The target is a DUF5678 domain-containing protein: MTVKEKIERLKREKTTHSTEELDRLGWARYEEIKQELEAKHHGEYVVIEVDSGDYFVGKTAEEAFQQAEKIHPDKAFCLIRVGYKAVHKLKRHDPRICD

The starting antibody Fv, numbered sequentially along its heavy (HC) and light (LC) chains: VH: DVQLQESGPSLVKPSQTLSLTCSVTGDSLRRLNLSWIRKFPGNRLEYMGFVHYSGNTYYNPSLKSRISITRDTSKNQYYLDLNSVTTEDTATYYCANLFGTYWGQGTLVTVSA VL: DIVLTQSPATLSVTPGNSVSLSCRASQSVSEYLHWYQQKSHESPRLLIKYASFLQSGIPSRFSGSGSGTDFTLSINSVETEDFGMYFCQQSRQLPRTFGGGTKLEIK

Structure prediction before any mutation:
Amino acid sequence: MTVKEKIERLKREKTTHSTEELDRLGWARYEEIKQELEAKHHGEYVVIEVDSGDYFVGKTAEEAFQQAEKIHPDKAFCLIRVGYKAVHKLKRHDPRICD
Amino acid sequence: DVQLQESGPSLVKPSQTLSLTCSVTGDSLRRLNLSWIRKFPGNRLEYMGFVHYSGNTYYNPSLKSRISITRDTSKNQYYLDLNSVTTEDTATYYCANLFGTYWGQGTLVTVSA
Amino acid sequence: DIVLTQSPATLSVTPGNSVSLSCRASQSVSEYLHWYQQKSHESPRLLIKYASFLQSGIPSRFSGSGSGTDFTLSINSVETEDFGMYFCQQSRQLPRTFGGGTKLEIK
């Protein structure tokens, strides 16, 4: 295993979260930014990368996810619809997305 | 990886404007939620404000109309302007993302006659 | 502004021993309390977020507990690389505020 491969493995291992962890961390982060998002982006989608706290807004879930994936290709995300209490499964089979 | 680097003068005279730049390098161009934080002598930290990737800003009320945070997305740079400085503004200035997982190395700014 | 009070101001410890650092908030911050480490000549480094969640890449000897107004950072079996400043930060209310810090130093 090369040094580069070891570093990438360590990064991947450090960012893997259970669904429950993603949900908790994603909603905690959402609460920190909620006032701004709900004022300007109600009904839109936000994708949150929980290790960096970065978030990405799109008019569709796919647009938000594509922005997030370009910046964080190996990370898992929390997807929230702005102004709604829960986002039911949009891609339940993708382990990088919380529901 | 994303890297942040503060730059600007290390000495500013009282009543002048302190102007700093945060340059973002490393991975592909990113739109960050970018914060400025300062550390005073004696290890007290103060959260100064931030700019969202949308362009909206928040400023600590303690700094009121003295502070401005702007950006140039074409240069991947973020700016801090703090006007009417006094010796009480002597501090090490950091830029960081909003959650604080990426930090610059910090730059010491001394305000002195 | 929410005031965070850290104690003790300085903590002297022999490597291998365990320590606890305290952070008390002037009003409830729920679980929106985070811990940073700053070693000499380095930038702050996030250790614990949301009271108890260990940040990726941080050794498991670090842990956090508490909610509301009273929070604790624990370091099990302190290593020489752990000496430096420790700050708590709250994100419940803008502006985010920091505690005054605890200096962890070799005994």

The structures and binding effects described here may be plausible, but all are computed predictions rather than measurements.

What is the effect of arginine in place of LC Tyr50, which lies against target Leu25, Ala28 and Glu32 and hydrogen-bonds to that glutamate?

Result: The variant is predicted to bind more weakly, so the starting design remains the template, the best design so far. No reliable pose emerges. Arginine could pair with the glutamate, but probably covers this helix less well than a flat ring.

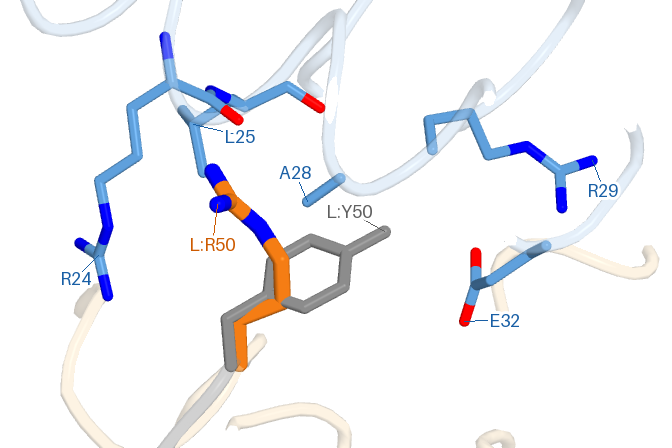
Arginine (orange) in place of LC Tyr50 (gray), overlaid on the template pose beside target Leu25, Ala28 and Glu32 (blue). These views use one predicted model apiece and draw its polar contacts as dashes; the discussion ignores those that don't recur across predictions.

HC Phe99 rests on target Ser52 and Gly53. What happens with alanine in its place?

Result: Predicted binding is reduced, and the complex cannot be modelled with confidence. Small target residues let a ring approach the backbone closely, and a methyl group likely leaves that space unfilled.

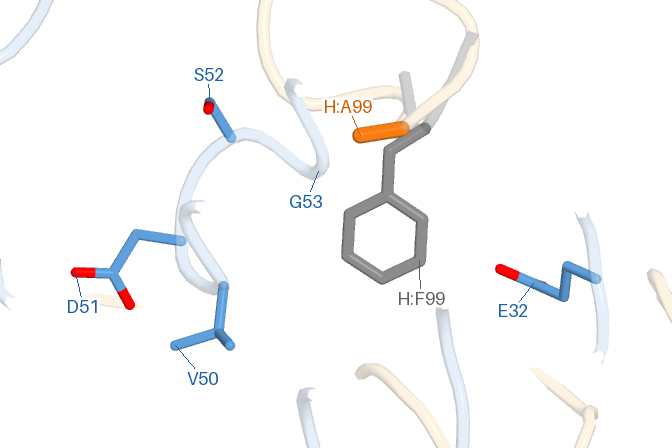
Alanine in place of HC Phe99, overlaid on the template pose near target Ser52 and Gly53.

HC His52 touches target Glu36 and hydrogen-bonds to target Tyr55. How does phenylalanine fare in its place?

Result: This variant is predicted to bind more tightly and becomes the template. Phenylalanine keeps the Glu36 contact, while HC Asn33 takes over the bond to target Tyr55. HC Leu29 gains contact with target Ile71, and HC Arg30 forms a salt bridge with target Asp54, although hydrogen bonds to target Val57 and Asp51 and a contact with target Arg29 are lost. A nonpolar ring apparently suffices when a neighbor supplies the polar partner.

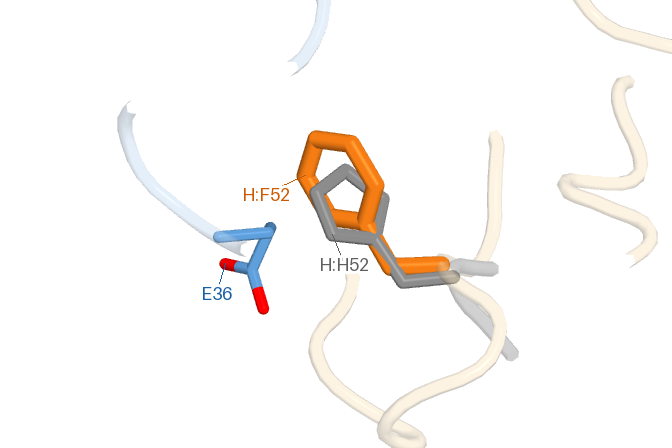
Phenylalanine in place of HC His52, beside target Glu36.

What follows from tyrosine in place of HC Leu29, which now contacts target Lys70 and Ile71?

Result: The mutation is predicted to be strongly deleterious and yields no dependable pose. The larger, more polar ring may not fit the leucine's space, or may distort its loop.

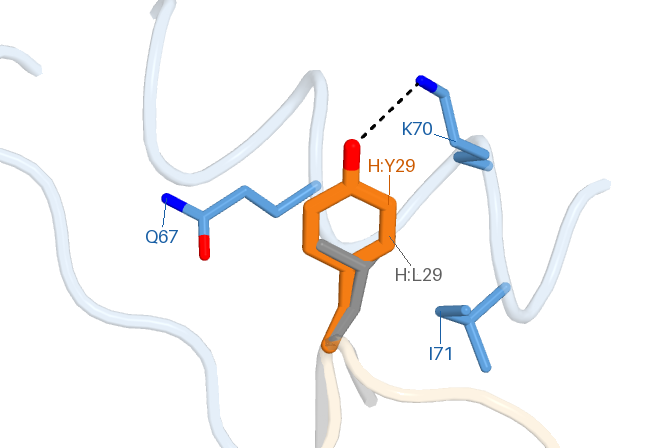
Tyrosine in place of HC Leu29, near target Gln67, Lys70 and Ile71.

HC Arg31 lies along Tyr55 and Val57 in a target strand. What does valine do in its place?

Result: It is expected to reduce affinity greatly, and the binder's position becomes uncertain. Although valine suits nonpolar neighbors, it may be too short to cover what the long arginine chain reaches.

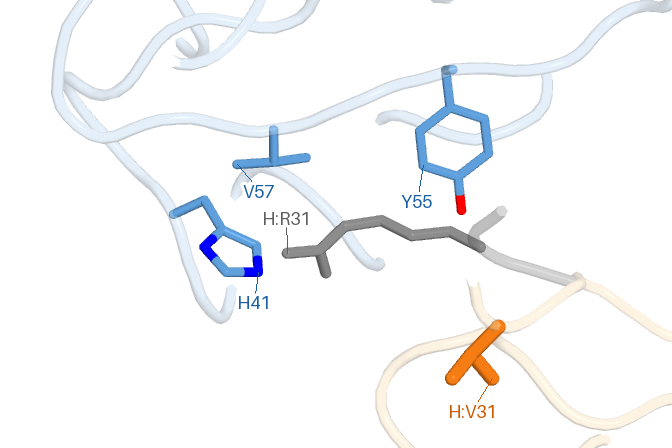
Valine in place of HC Arg31, with target His41, Tyr55 and Val57.

How does binding respond to tyrosine in place of LC Phe53, whose ring meets target Glu21, Arg24 and Leu25?

Result: Predicted binding is essentially unchanged, and the template keeps phenylalanine. Tyrosine preserves those contacts and adds a hydrogen bond to target Arg24, which perhaps only repays the cost of taking its hydroxyl out of water.

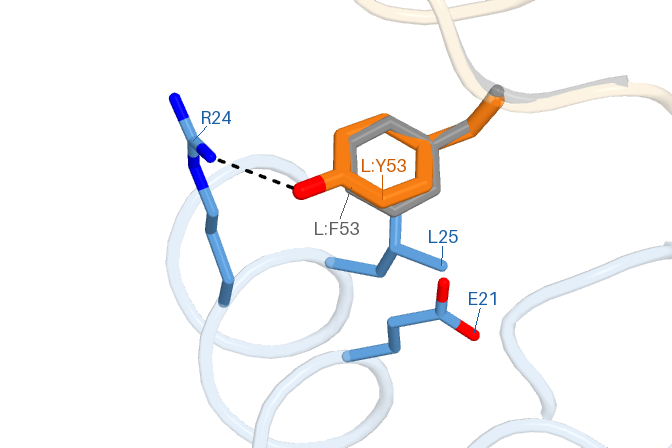
Tyrosine in place of LC Phe53, with target Glu21, Arg24 and Leu25.

HC Tyr102 touches and hydrogen-bonds to target Asp54, while LC Tyr50 covers target Leu25, Ala28 and Glu32. What comes of glycine in place of HC Tyr102 together with arginine in place of LC Tyr50?

Result: The variant is predicted to bind far more weakly, with no trustworthy pose. The arginine is already unfavorable alone, and glycine may compound this by removing a contact and loosening its loop.

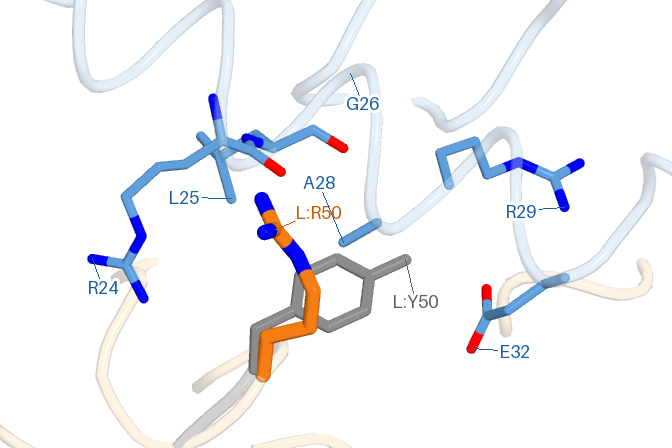
Arginine in place of LC Tyr50, overlaid on the template pose near target Leu25, Ala28 and Glu32.

What about isoleucine in place of HC Arg31, the residue lying along target Tyr55 and Val57?

Result: Predicted binding is sharply reduced, and the interface is unresolved. Isoleucine and valine both branch near the backbone and lack arginine's reach and charge, so hydrophobicity alone seems insufficient here.

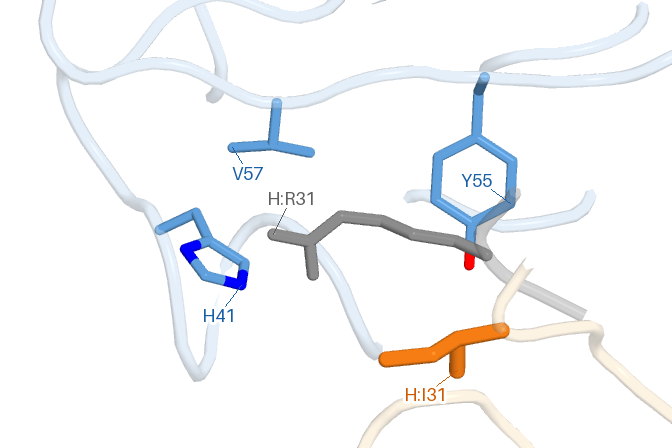
Isoleucine in place of HC Arg31, overlaid on the template pose near target Tyr55 and Val57.

HC Ser54 hydrogen-bonds to target Glu36 and touches target Lys40. What happens with arginine in its place, plus valine in place of HC Arg31, which contacts target Tyr55 and Val57?

Result: The pair is predicted to be highly deleterious, and no convincing complex forms in the model. Valine alone could account for this. The new arginine offers no rescue, but its own effect cannot be separated.

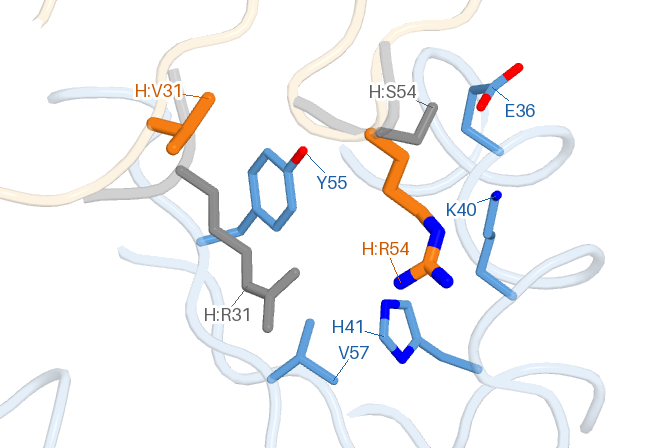
Arginine in place of HC Ser54 and valine in place of HC Arg31, overlaid on the template pose near target Glu36, Lys40, Tyr55 and Val57.

LC Tyr32 and LC Tyr50 both sit against target Ala28 and Glu32. How does a variant fare with isoleucine in place of the former and lysine in place of the latter?

Result: It is predicted to bind much more weakly and cannot be placed reliably. Lysine, like arginine, probably makes a poor substitute for the LC Tyr50 ring, while the isoleucine's share is unknown.

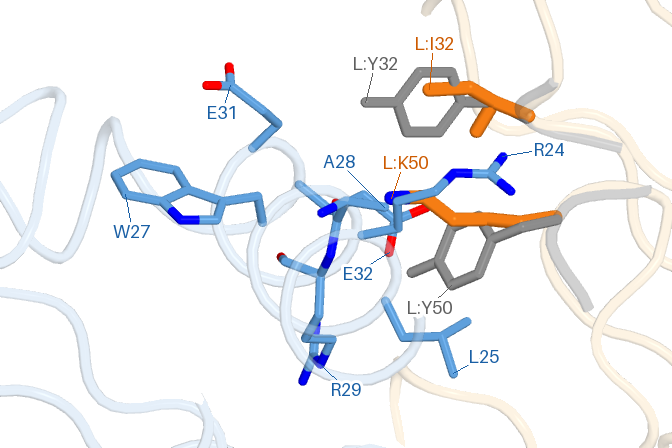
Isoleucine in place of LC Tyr32 and lysine in place of LC Tyr50, overlaid on the template pose near target Ala28 and Glu32.

HC Arg30 forms a salt bridge with target Asp54, touches target Ile71 and hydrogen-bonds to target His72. What follows from serine in its place, together with leucine in place of LC Tyr32, which contacts target Ala28 and Glu32?

Result: Predicted binding is greatly improved, and both mutations enter the template. The serine has no stable target contact, while the leucine meets target Ala28 and Glu31. The binder shifts: HC Arg31 reaches target Phe56 and Gln67, and HC Tyr53 meets target Tyr55, while HC Leu29 leaves target Ile71 and HC Thr101 leaves target Ser52. Smaller side chains may allow a better overall fit, but neither mutation can be credited alone.

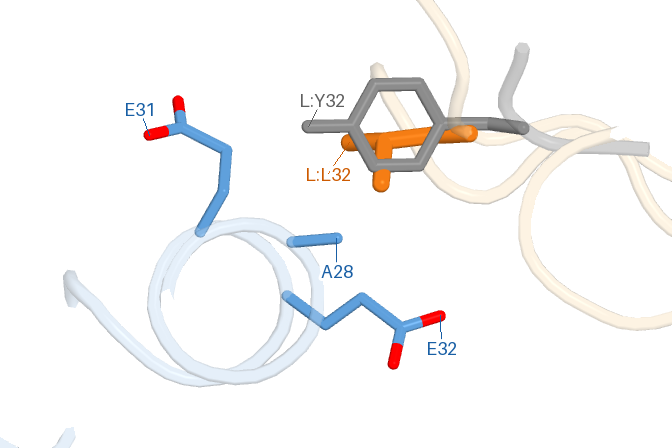
Leucine in place of LC Tyr32, with target Ala28, Glu31 and Glu32.

HC Phe52 touches target Glu36, and LC Tyr50 now spans target Leu25, Ala28, Arg29 and Glu32. What do tyrosine in place of HC Phe52 and glutamine in place of LC Tyr50 do together?

Result: They are expected to reduce affinity severely, leaving the pose in doubt. Losing the LC ring is a likely cause, though the added HC hydroxyl may also matter.

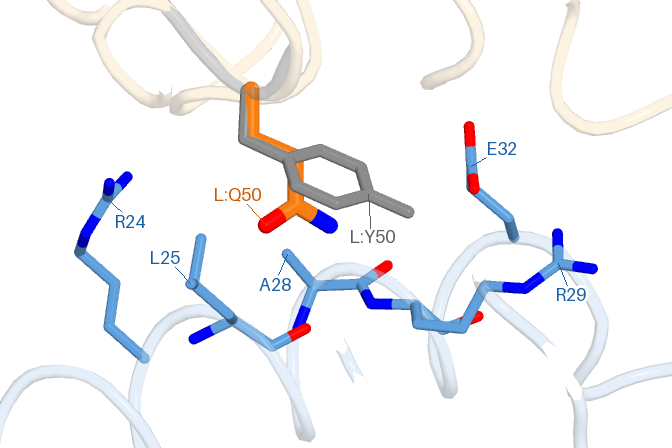
Glutamine in place of LC Tyr50, overlaid on the template pose near target Leu25, Ala28, Arg29 and Glu32.

HC Leu98 makes no lasting contact with the target in this template. What is the effect of tyrosine in its place?

Result: The variant is predicted to bind far more weakly. Tyrosine touches and hydrogen-bonds to target Arg29, but the binder moves. Although LC Phe53 gains contacts, HC Asn33 and HC Tyr53 lose target Tyr55, and HC Arg31 loses its bond to target Gln67. These losses appear to outweigh the gains.

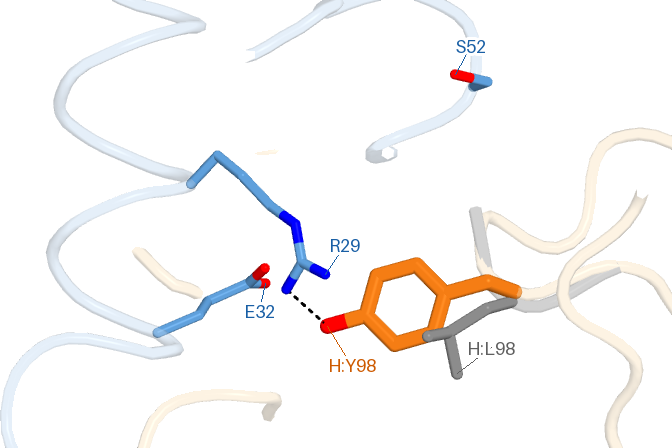
Tyrosine in place of HC Leu98, with target Arg29, Glu32 and Ser52.

LC Phe53 now rests against target His17, Leu25 and Asp51. What does tyrosine in its place do in this setting?

Result: The mutation is predicted to be roughly neutral and is not kept. The ring holds the same contacts and adds a hydrogen bond to target Asp51, suggesting again that the ring matters more than the hydroxyl.

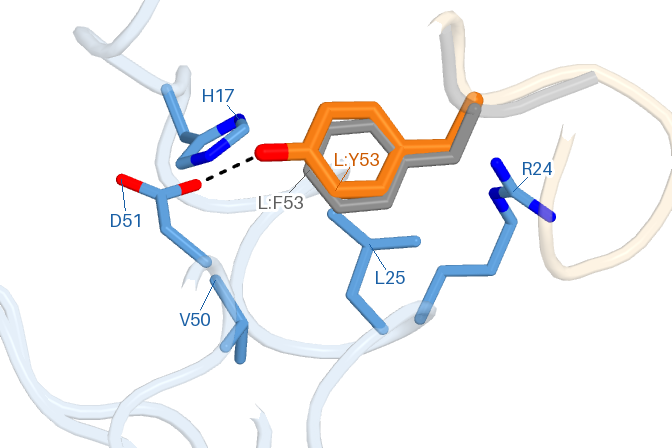
Tyrosine in place of LC Phe53, near target His17, Leu25 and Asp51.

How does methionine fare in place of LC Leu32, which touches target Ala28 and Glu31?

Result: Predicted binding is reduced. Methionine contacts target Glu32 instead, and the binder repositions. Despite some new contacts, LC His34 loses its hydrogen bond to target Glu32 and HC Phe99 leaves target Ser52. Compact, branched leucine may seat the helix better than a flexible chain.

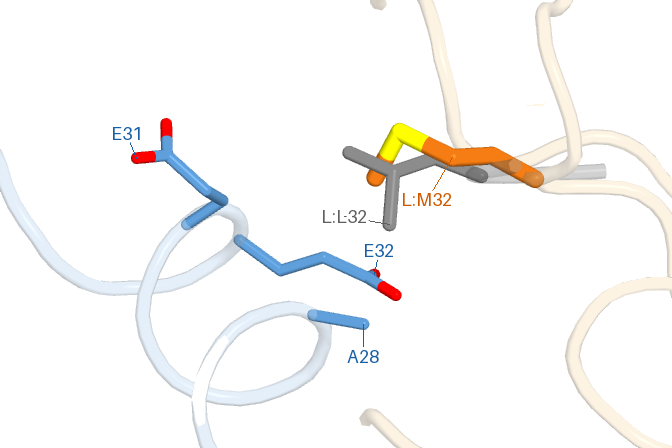
Methionine in place of LC Leu32, with target Ala28, Glu31 and Glu32.

HC Asn33 hydrogen-bonds to target Tyr55. What happens with aspartate in its place?

Result: The mutation is expected to enhance affinity and joins the template. Aspartate keeps the bond and also presses against the tyrosine. A carboxylate of similar size is probably a stronger acceptor for the tyrosine hydroxyl.

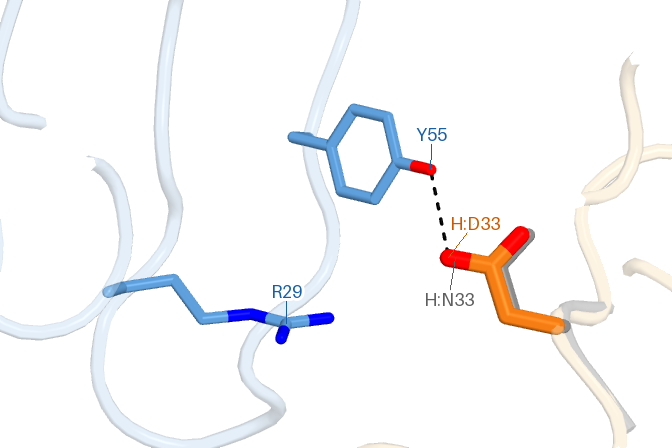
Aspartate in place of HC Asn33, with target Arg29 and Tyr55.

The best design overall carries HC Ser30, HC Asp33, HC Phe52 and LC Leu32, and is predicted to bind far more tightly than the start, with a confidently modelled interface: VH: DVQLQESGPSLVKPSQTLSLTCSVTGDSLSRLDLSWIRKFPGNRLEYMGFVFYSGNTYYNPSLKSRISITRDTSKNQYYLDLNSVTTEDTATYYCANLFGTYWGQGTLVTVSA VL: DIVLTQSPATLSVTPGNSVSLSCRASQSVSELLHWYQQKSHESPRLLIKYASFLQSGIPSRFSGSGSGTDFTLSINSVETEDFGMYFCQQSRQLPRTFGGGTKLEIK

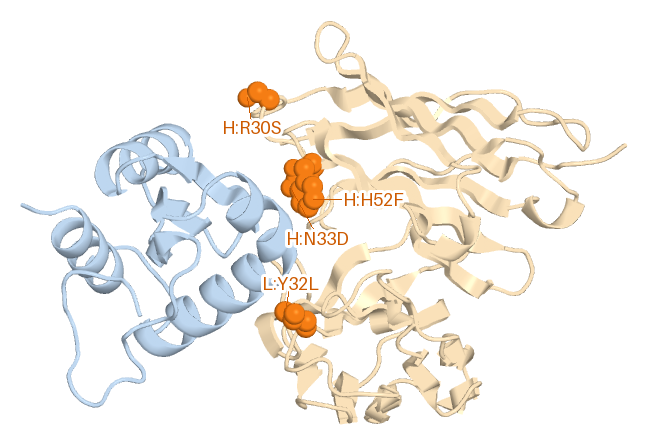
The final complex, with the target pale blue, the binder pale orange and the mutated side chains as orange spheres.

Along the target helix from Arg24 to Glu36, the predictions favor aromatic cover surrounded by polar partners. LC Tyr50 is central, supported by either phenylalanine or tyrosine at LC position 53 and leucine rather than methionine at LC position 32. Target Glu32 takes salt bridges from LC Lys49 and LC Arg96, while LC Glu31 pairs with target Arg24 and LC Arg92 with target Glu31. Target Glu36 is met by the ring of HC Phe52 and hydrogen bonds from HC Ser54 and HC Asn56.

Around the target strand, the predictions favor a large ring at HC position 99 over target Ser52 and Gly53, a short acidic acceptor at HC position 33 and a ring at HC position 53 for target Tyr55, and the long HC Arg31 against target Phe56. A small residue at HC position 30 is supported only in combination with LC Leu32.

The predictions disfavor replacing LC Tyr50 with flexible polar chains, trimming HC Phe99 to alanine, putting valine or isoleucine at HC position 31, and putting tyrosine at HC position 29 or 98. An extra hydrogen bond is not enough to improve predicted binding, especially when it comes at the cost of the contacts around target Tyr55.